Target, a type II toxin-antitoxin RelE/ParE family toxin from Nitrospirota: MGWEVWLYQSVRGDSPIEAFLDDLPIKARAKCIAYLEALEEHGFELPRSFIAKLRGNIWELRPEWAGTEYRLFYVAMVGRRFVVLHAITKKSQKVKAKDIELAEARHNEILERWHHETTPPIRPRTE

Starting design, an 85-residue minibinder: EVEAEVPDFDGEPIIVIVDREGGRLRVRVRLPDGRILENPRRNRILAFPSRRGRVVIFVVDENERVIVAALIPLEEFLRMAREAQ

This is the structural model for those sequences.
Amino acid sequence: MGWEVWLYQSVRGDSPIEAFLDDLPIKARAKCIAYLEALEEHGFELPRSFIAKLRGNIWELRPEWAGTEYRLFYVAMVGRRFVVLHAITKKSQKVKAKDIELAEARHNEILERWHHETTPPIRPRTE
Amino acid sequence: EVEAEVPDFDGEPIIVIVDREGGRLRVRVRLPDGRILENPRRNRILAFPSRRGRVVIFVVDENERVIVAALIPLEEFLRMAREAQ
């Protein structure tokens, strides 16, 4: 039984995750998308090289390309959905607290907006 | 069995091998060094269709590191599956 992967969408209708992916080298972007597809197919059963739990409900997806590590932070939500909240290029050995805090803030924002019908808080992936 | 050479995102091309075992499709990968990765302990080869019209293939080594990440167009994979009958 599979999952759907959705993206955080701001009140303005933009997704910072799509913008992040669009700025990557083409092969890095393609590999990140392949990891998102693995998440859709396998969910929590993925090996630890793919996913890790951070704190609370926040998880990270761990793509790597050409020696550069990426992190896509996500949460599981109702309806067998994973929602990607934030994405970074990892610059150090440790994910910084500010990035986890942003993911948590966006999760709370999604919950506050969940029944708002004008600008949905999440959107499906374009790719 | 049917074979196709497939680009790896980060490395030299790999060979994807498709055959049938007991009527079920089996996907194996031959690495550039010649090793054929069969069904070892869990999650050695992750091969699955995506919503984007392709089959995604990951190979994970004994240290749980991803060593191959590759794509094959869904139509090409389906052709290989038909030929593997």

The site centers on the target's helical stretch from Lys27 to His42, which mixes small alanines with charged side chains. Around it lie the target's loops, carrying Pro47, Phe50, Trp65 and the tail from Arg125 to Glu127. The binder meets this surface with its strands and loops. All structures and binding effects here are computed, and however plausible, they remain unmeasured predictions.

## Mutant 1: Arg51Thr, Arg52Pro, Ala69Ser

The binder's loop residues Arg51 and Arg52 form salt bridges with target Glu40 and Glu37, respectively, while Ala69 rests against target Lys31. With these mutations in place, the binder is predicted to underperform the starting design badly. No reliable binding mode emerges. Lost charge pairs or a proline-constrained loop could be responsible.

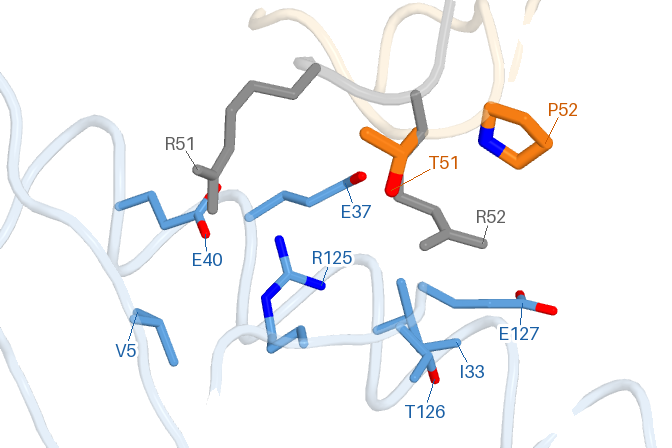
Arg52Pro and Arg51Thr overlaid on the earlier pose near target Glu37, Glu40 and Glu127, with old side chains gray, new ones orange and target residues blue. In every panel, a dashed line is a polar contact in that particular model; a bond that most other predictions lack is treated as absent in the text.

## Mutant 2: Phe9Tyr, Phe48Tyr, Phe58Asp

Binder Phe9 contacts target Ala30 and Lys31, Phe48 covers the target helix around Ala38, and Phe58 meets target Ala34, Tyr35 and Phe50. Carrying these mutations, the modelled complex appears far less stable and has no dependable arrangement. Burying aspartate's charge in a hydrophobic patch is a likely cost, though the tyrosines may contribute.

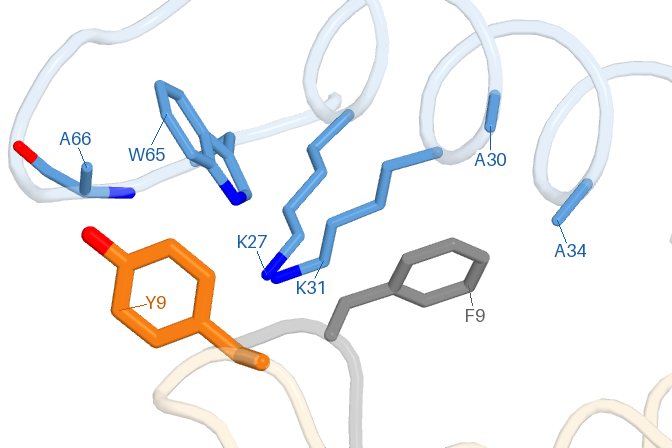
Phe9Tyr overlaid on the earlier pose near target Ala30, Lys31 and Trp65.

## Mutant 3: Pro7Glu

Pro7, in the binder's first strand, makes no lasting target contact. Introducing Pro7Glu raises the predicted affinity, and this mutant becomes the running best. Glu7 only brushes target Lys27, but their opposite charges may attract, and removing proline may suit the strand. Binder Arg44 also gains a hydrogen bond to the backbone of target Glu45.

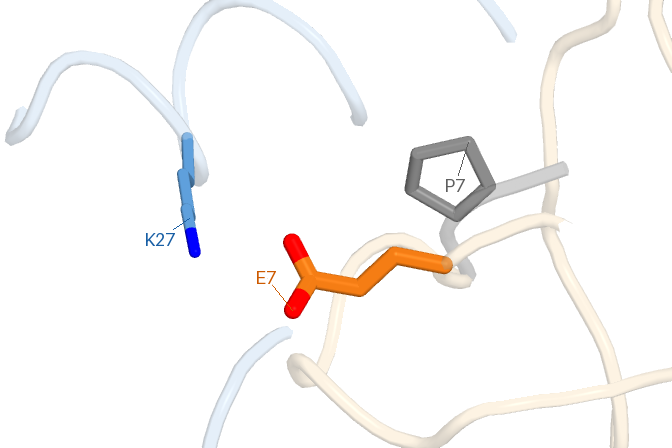
Pro7Glu beside target Lys27.

## Mutant 4: Phe48Val, Val56Asn, Phe58Ala

Binder Phe48 and Phe58 cover the target helix, and Val56 grazes target Ala34 and Glu37. Together, the mutations are predicted to be strongly affinity-reducing, with no trustworthy placement of the binder. The target's alanines leave room for large side chains, so shrinking both rings probably leaves gaps.

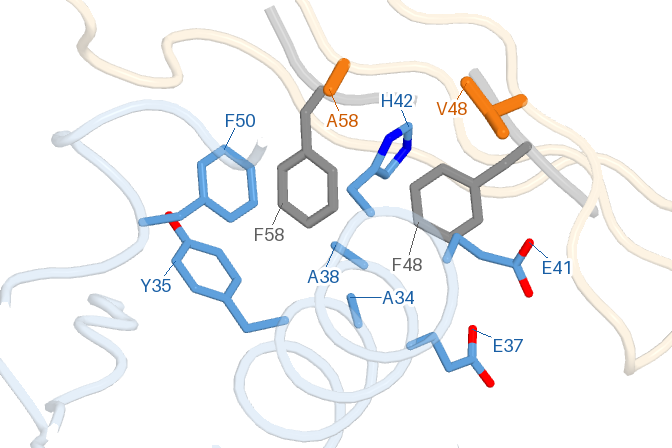
Phe48Val and Phe58Ala near target Ala34, Tyr35, Ala38 and Phe50.

## Mutant 5: Arg51Trp, Val56Leu, Glu64Leu

Binder Arg51 pairs with target Glu40, Val56 skims the target helix, and binder Glu64 makes a backbone hydrogen bond to target Ser49. The modelling suggests that these mutations greatly impair binding, and the pose becomes uncertain. Tryptophan cannot replace arginine's salt bridge, although either leucine could also be at fault.

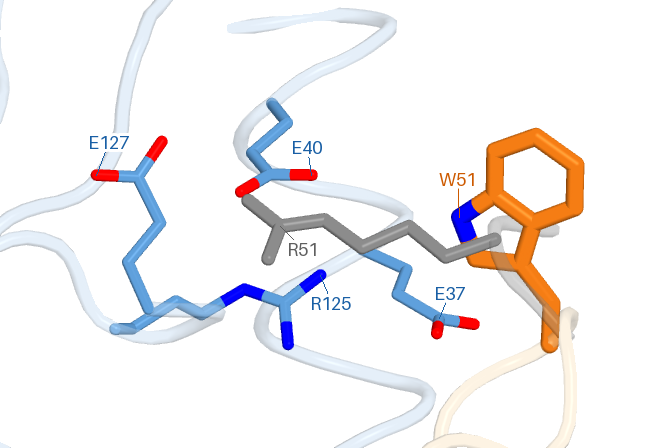
Arg51Trp near target Glu37, Glu40 and Arg125.

## Mutant 6: Phe9Tyr, Asp10Glu, Val60Pro

Binder Phe9 lies against target Ala30, Lys31 and Ala34, Asp10 pairs with that lysine, and Val60 meets target Pro47 and Phe50. Here the prediction is that binding is sharply down, with no convincing complex. Proline lacks a backbone NH and may disrupt the strand at position 60; the other mutations may crowd the binder's loop.

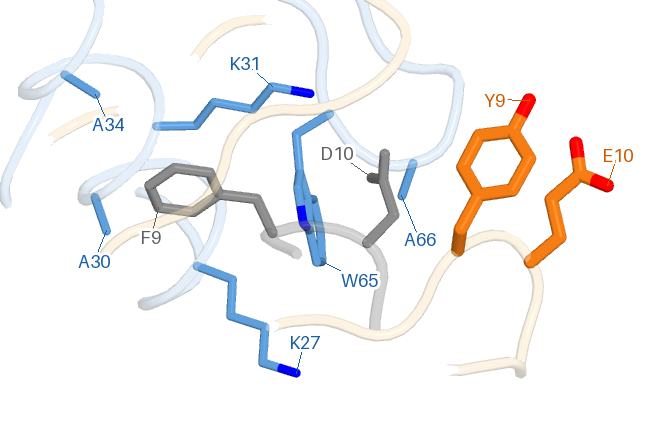
Phe9Tyr and Asp10Glu overlaid on the earlier pose near target Lys31, Trp65 and Ala66.

## Mutant 7: Val56Leu, Phe58Ala, Ala69Pro

Binder Val56 and Ala69 lightly touch the target helix, while Phe58 sits against target Ala34, Tyr35 and Phe50. With these mutations, the binder is expected to fall far short of the running best. It finds no settled position, plausibly because the ring is gone and proline interrupts a strand.

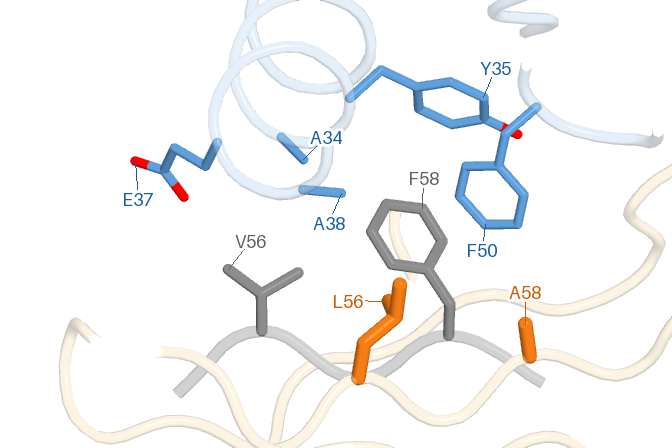
Phe58Ala and Val56Leu near target Ala34, Tyr35 and Phe50.

## Mutant 8: Phe9His, Arg52Val

Binder Phe9 covers target Ala30, Lys31 and Ala34, and Arg52 now pairs with target Glu127. Carrying both mutations, the computed complex appears much less stable, and its geometry is unreliable. Histidine may be too polar for that patch, or valine too short to reach the target's tail.

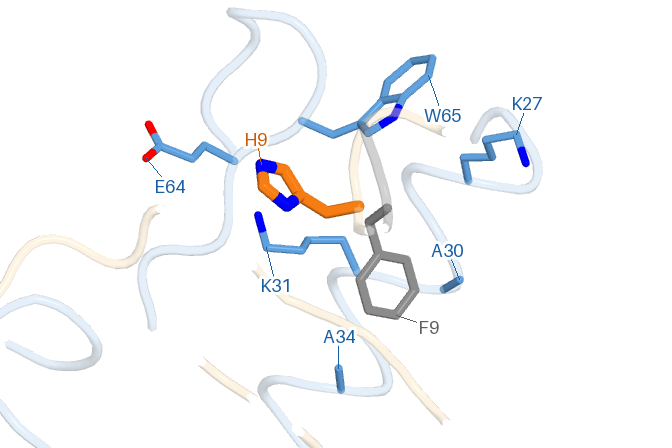
Phe9His near target Ala30, Lys31, Ala34 and Trp65.

## Mutant 9: Arg44Gln

Arg44, on a binder strand, hydrogen-bonds to the backbone of target Glu45 and leans on target Pro47. Introducing Arg44Gln lowers the predicted affinity. Gln44 loses the hydrogen bond and only grazes the proline. Arginine's reach and positive charge probably suit this acidic edge of the site.

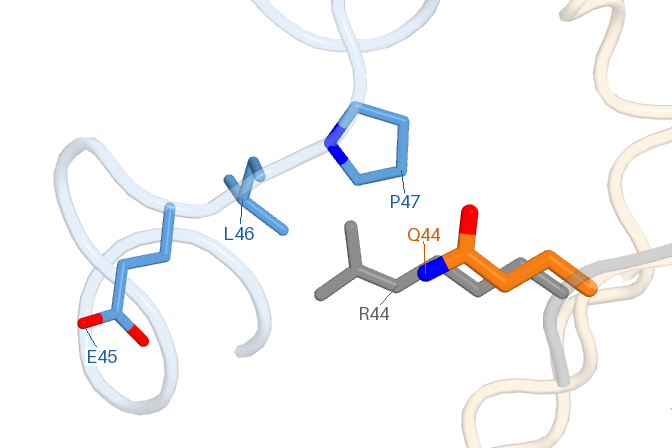
Arg44Gln near target Glu45 and Pro47.

## Mutant 10: Phe9Leu, Arg52Phe, Val66Pro

Binder Phe9 sits on the target helix, Arg52 pairs with target Glu127, and Val66 contacts target Phe50. The combination is predicted to be affinity-enhancing and becomes the running best.

Leu9 still meets target Ala30 and Lys31 and keeps the backbone hydrogen bond to target Trp65. Phe52 lies along target Arg125, Thr126 and Glu127, and Pro66 retains the contact with target Phe50. Binder Arg54 also forms a salt bridge with target Glu37. Broader packing on the tail and a stiffer loop at position 66 may both help, but no mutation is tested alone.

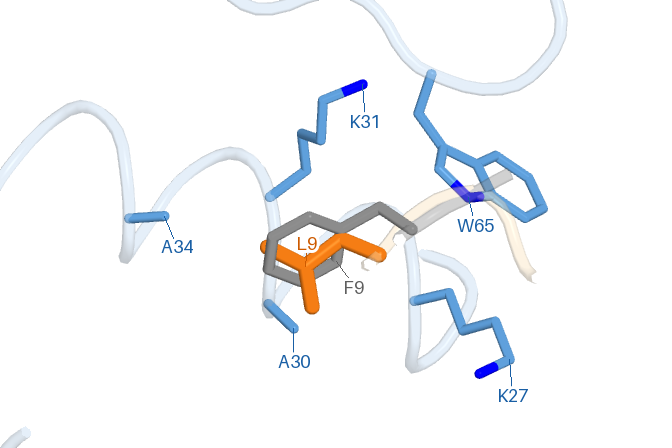
Phe9Leu near target Ala30, Lys31 and Trp65.

## Mutant 11: Pro13Arg, Leu71Asn

Both positions lie on binder strands: Pro13 has no persistent target contact, and Leu71 just reaches target Ala34. The pair is predicted to improve binding and is carried forward. Neither new residue holds a target contact, but binder Asp10, Val60 and Glu64 gain packing against target Lys31, Pro47 and Arg48, respectively. The benefit may be indirect.

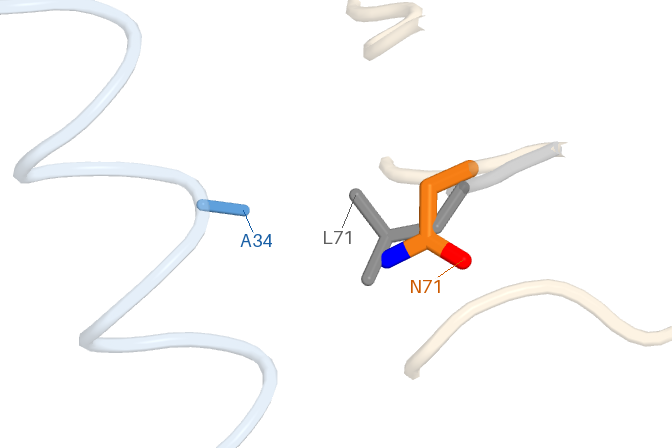
Leu71Asn near target Ala34.

## Mutant 12: Leu9Phe, Phe48Leu, Arg54Lys

Binder Leu9 contacts target Lys31, Phe48 spans target Glu37, Ala38, Glu41 and His42, and Arg54 pairs with that Glu37. The computed call is that binding is far down, with no credible pose. Earlier designs accommodate Phe9, so suspicion falls more on losing the flat ring at position 48 or arginine's reach at 54.

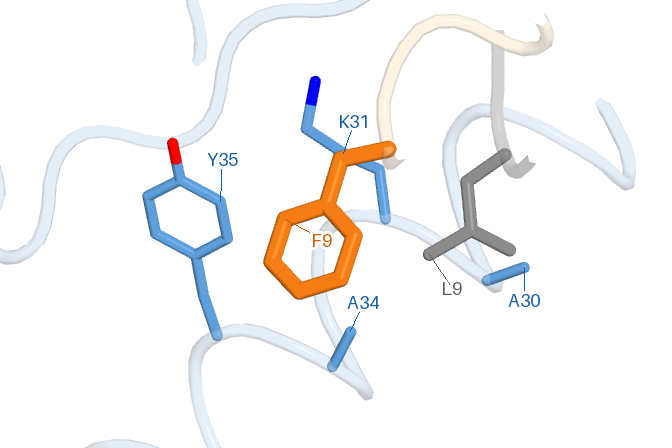
Leu9Phe near target Ala30, Lys31 and Ala34.

## Mutant 13: Val6Ile

Val6, in the binder's first strand, does not steadily engage the target. With Val6Ile in place, the binder is predicted to roughly match the running best, which is retained. Ile6 is a similar side chain and adds no contact.

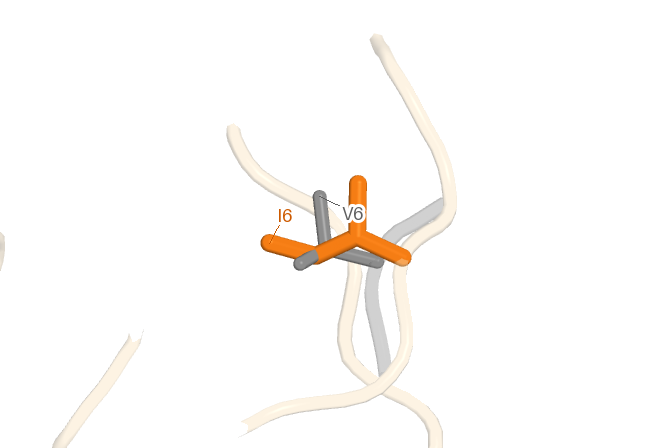
Val6Ile, with no target residue close enough to draw.

## Mutant 14: Glu83Ala

Glu83 sits in the binder's helix, away from the interface. Carrying Glu83Ala, the modelled complex appears about as stable as the running best, so the mutation is not kept. Ala83 is likewise out of contact, and both residues suit a helix.

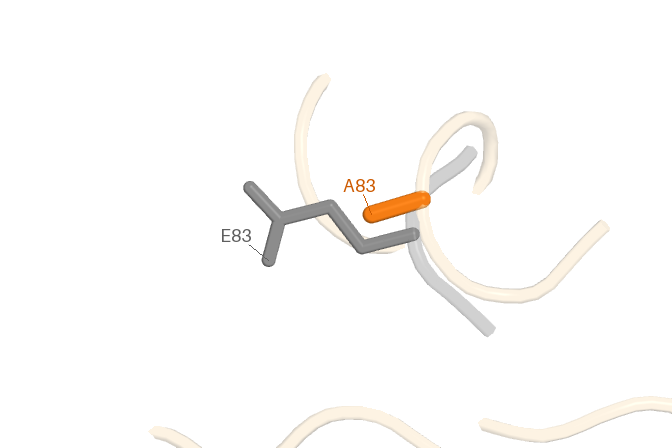
Glu83Ala, with no target residue near enough to show.

## Mutant 15: Arg28Trp, Arg44Gln

Binder Arg28 makes no regular target contact, and Arg44 now only skims target Glu45 and Pro47. Introducing both mutations lowers the predicted affinity. Neither replacement engages the target, and binder Leu46 and Val60 lose their packing on target Pro47. Given its earlier effect alone, Arg44Gln is the likelier cause.

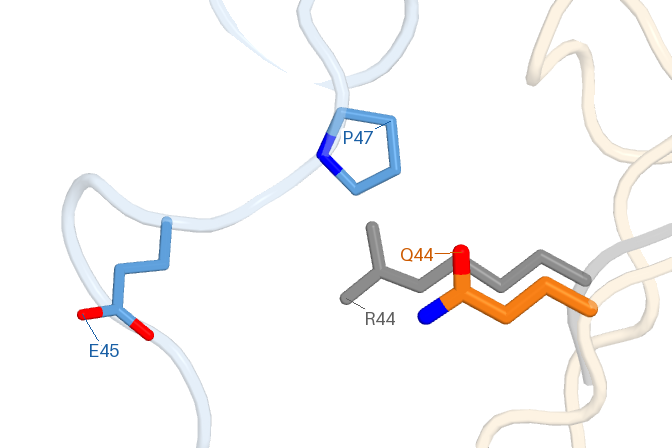
Arg44Gln near target Glu45 and Pro47.

## Mutant 16: Gly22Asp, Ile67Val, Leu78Glu

These binder positions, in a loop, a strand and the helix, have no sustained target contacts. The set is predicted to be roughly affinity-neutral, and the running best stands. The new residues also stay off the interface, which probably explains why the added charges matter little.

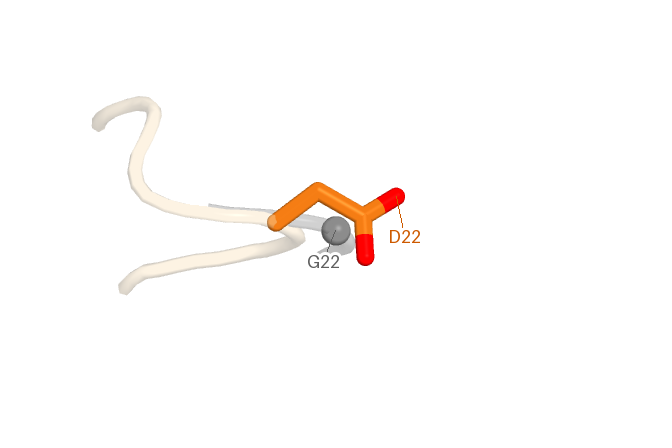
Gly22Asp, with no target residue close enough to draw.

## Mutant 17: Val2Ala

Val2, near the binder's N-terminus, has no stable target partner. Val2Ala is expected to make little difference to binding and is not adopted. Ala2 has no partner either, so the interface probably goes undisturbed.

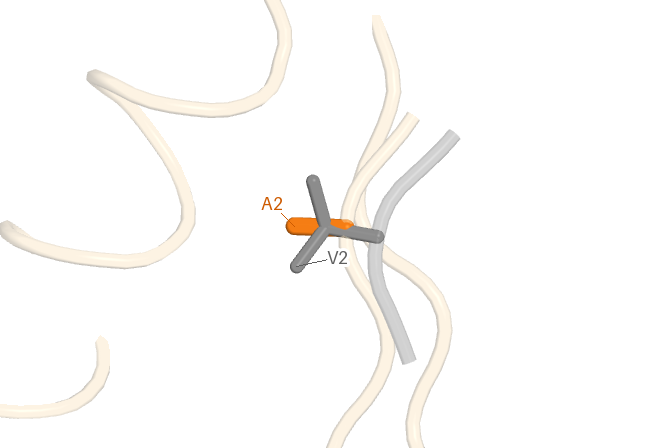
Val2Ala, with no target residue near enough to show.

## Mutant 18: Arg44Met, Phe48Arg

Binder Arg44 brushes target Glu45 and Pro47, while Phe48 covers target Glu37, Ala38, Glu41 and His42. For this pair, predicted binding is down. Met44 makes no lasting contact. Arg48 of the binder forms a salt bridge and a backbone hydrogen bond with target Glu41, but leaves the rest of the ring's footprint. One charge pair apparently cannot offset the lost packing and the missing Arg44.

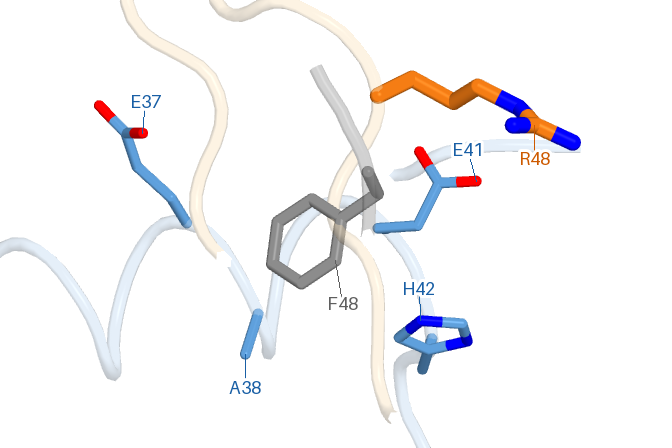
Phe48Arg near target Glu37, Ala38, Glu41 and His42.

## Mutant 19: Ile15Thr, Asn43Tyr, Val55Ala

Binder Ile15 and Val55 lie on strands and Asn43 in a loop, none in steady contact with the target. With these mutations in place, the binder is predicted to outbind the running best and replaces it. The new residues gain no target contacts, so the interface does not explain the improvement.

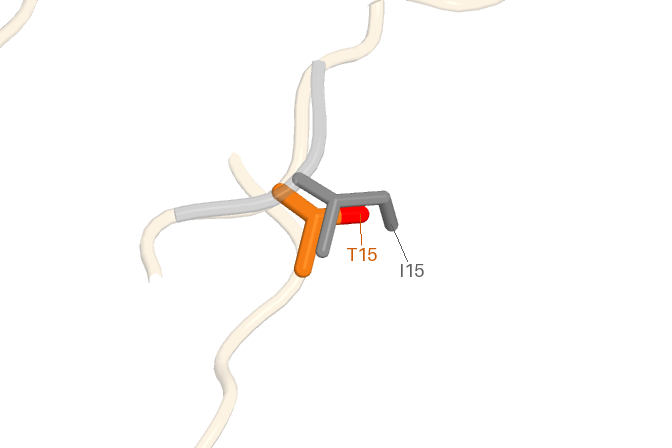
Ile15Thr, with no target residue close enough to draw.

## The resulting design

Mutant 19 is the best overall, with a confidently modelled interface and far better predicted binding than the start. It carries Pro7Glu, Phe9Leu, Pro13Arg, Ile15Thr, Asn43Tyr, Arg52Phe, Val55Ala, Val66Pro and Leu71Asn.

Final sequence: EVEAEVEDLDGERITVIVDREGGRLRVRVRLPDGRILENPRRYRILAFPSRFGRAVIFVVDENERPIVAANIPLEEFLRMAREAQ

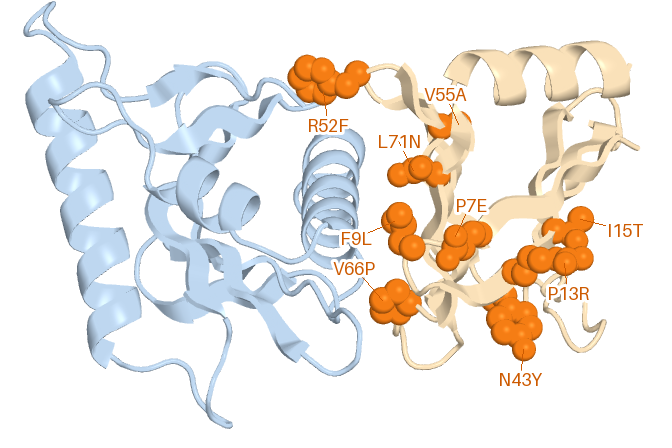
The final complex, with the target pale blue, the binder pale orange and side chains that differ from the start as orange spheres.

For this target, the predictions favor a hydrophobic center. Binder Phe48 and Phe58 cover the helix around target Ala38 and Ala34, while Leu46, Val60 and Pro66 gather around target Pro47 and Phe50. At the edges, binder position 9 suits a nonpolar residue such as leucine, and Phe52 suits the target's tail.

Around that center, they favor complementary charges. Binder Glu7 and Asp10 form salt bridges with target Lys27 and Lys31, and binder Arg51 and Arg54 with target Glu40 and Glu37. Arginine is also preferred at binder position 44, even where its contacts are light.

The predictions argue against shrinking or charging the central rings, removing these arginines, or adding proline to interface strands, though most of that evidence comes from combined mutations. Positions out of contact often matter little, but some combinations there improve predicted binding and are worth exploring.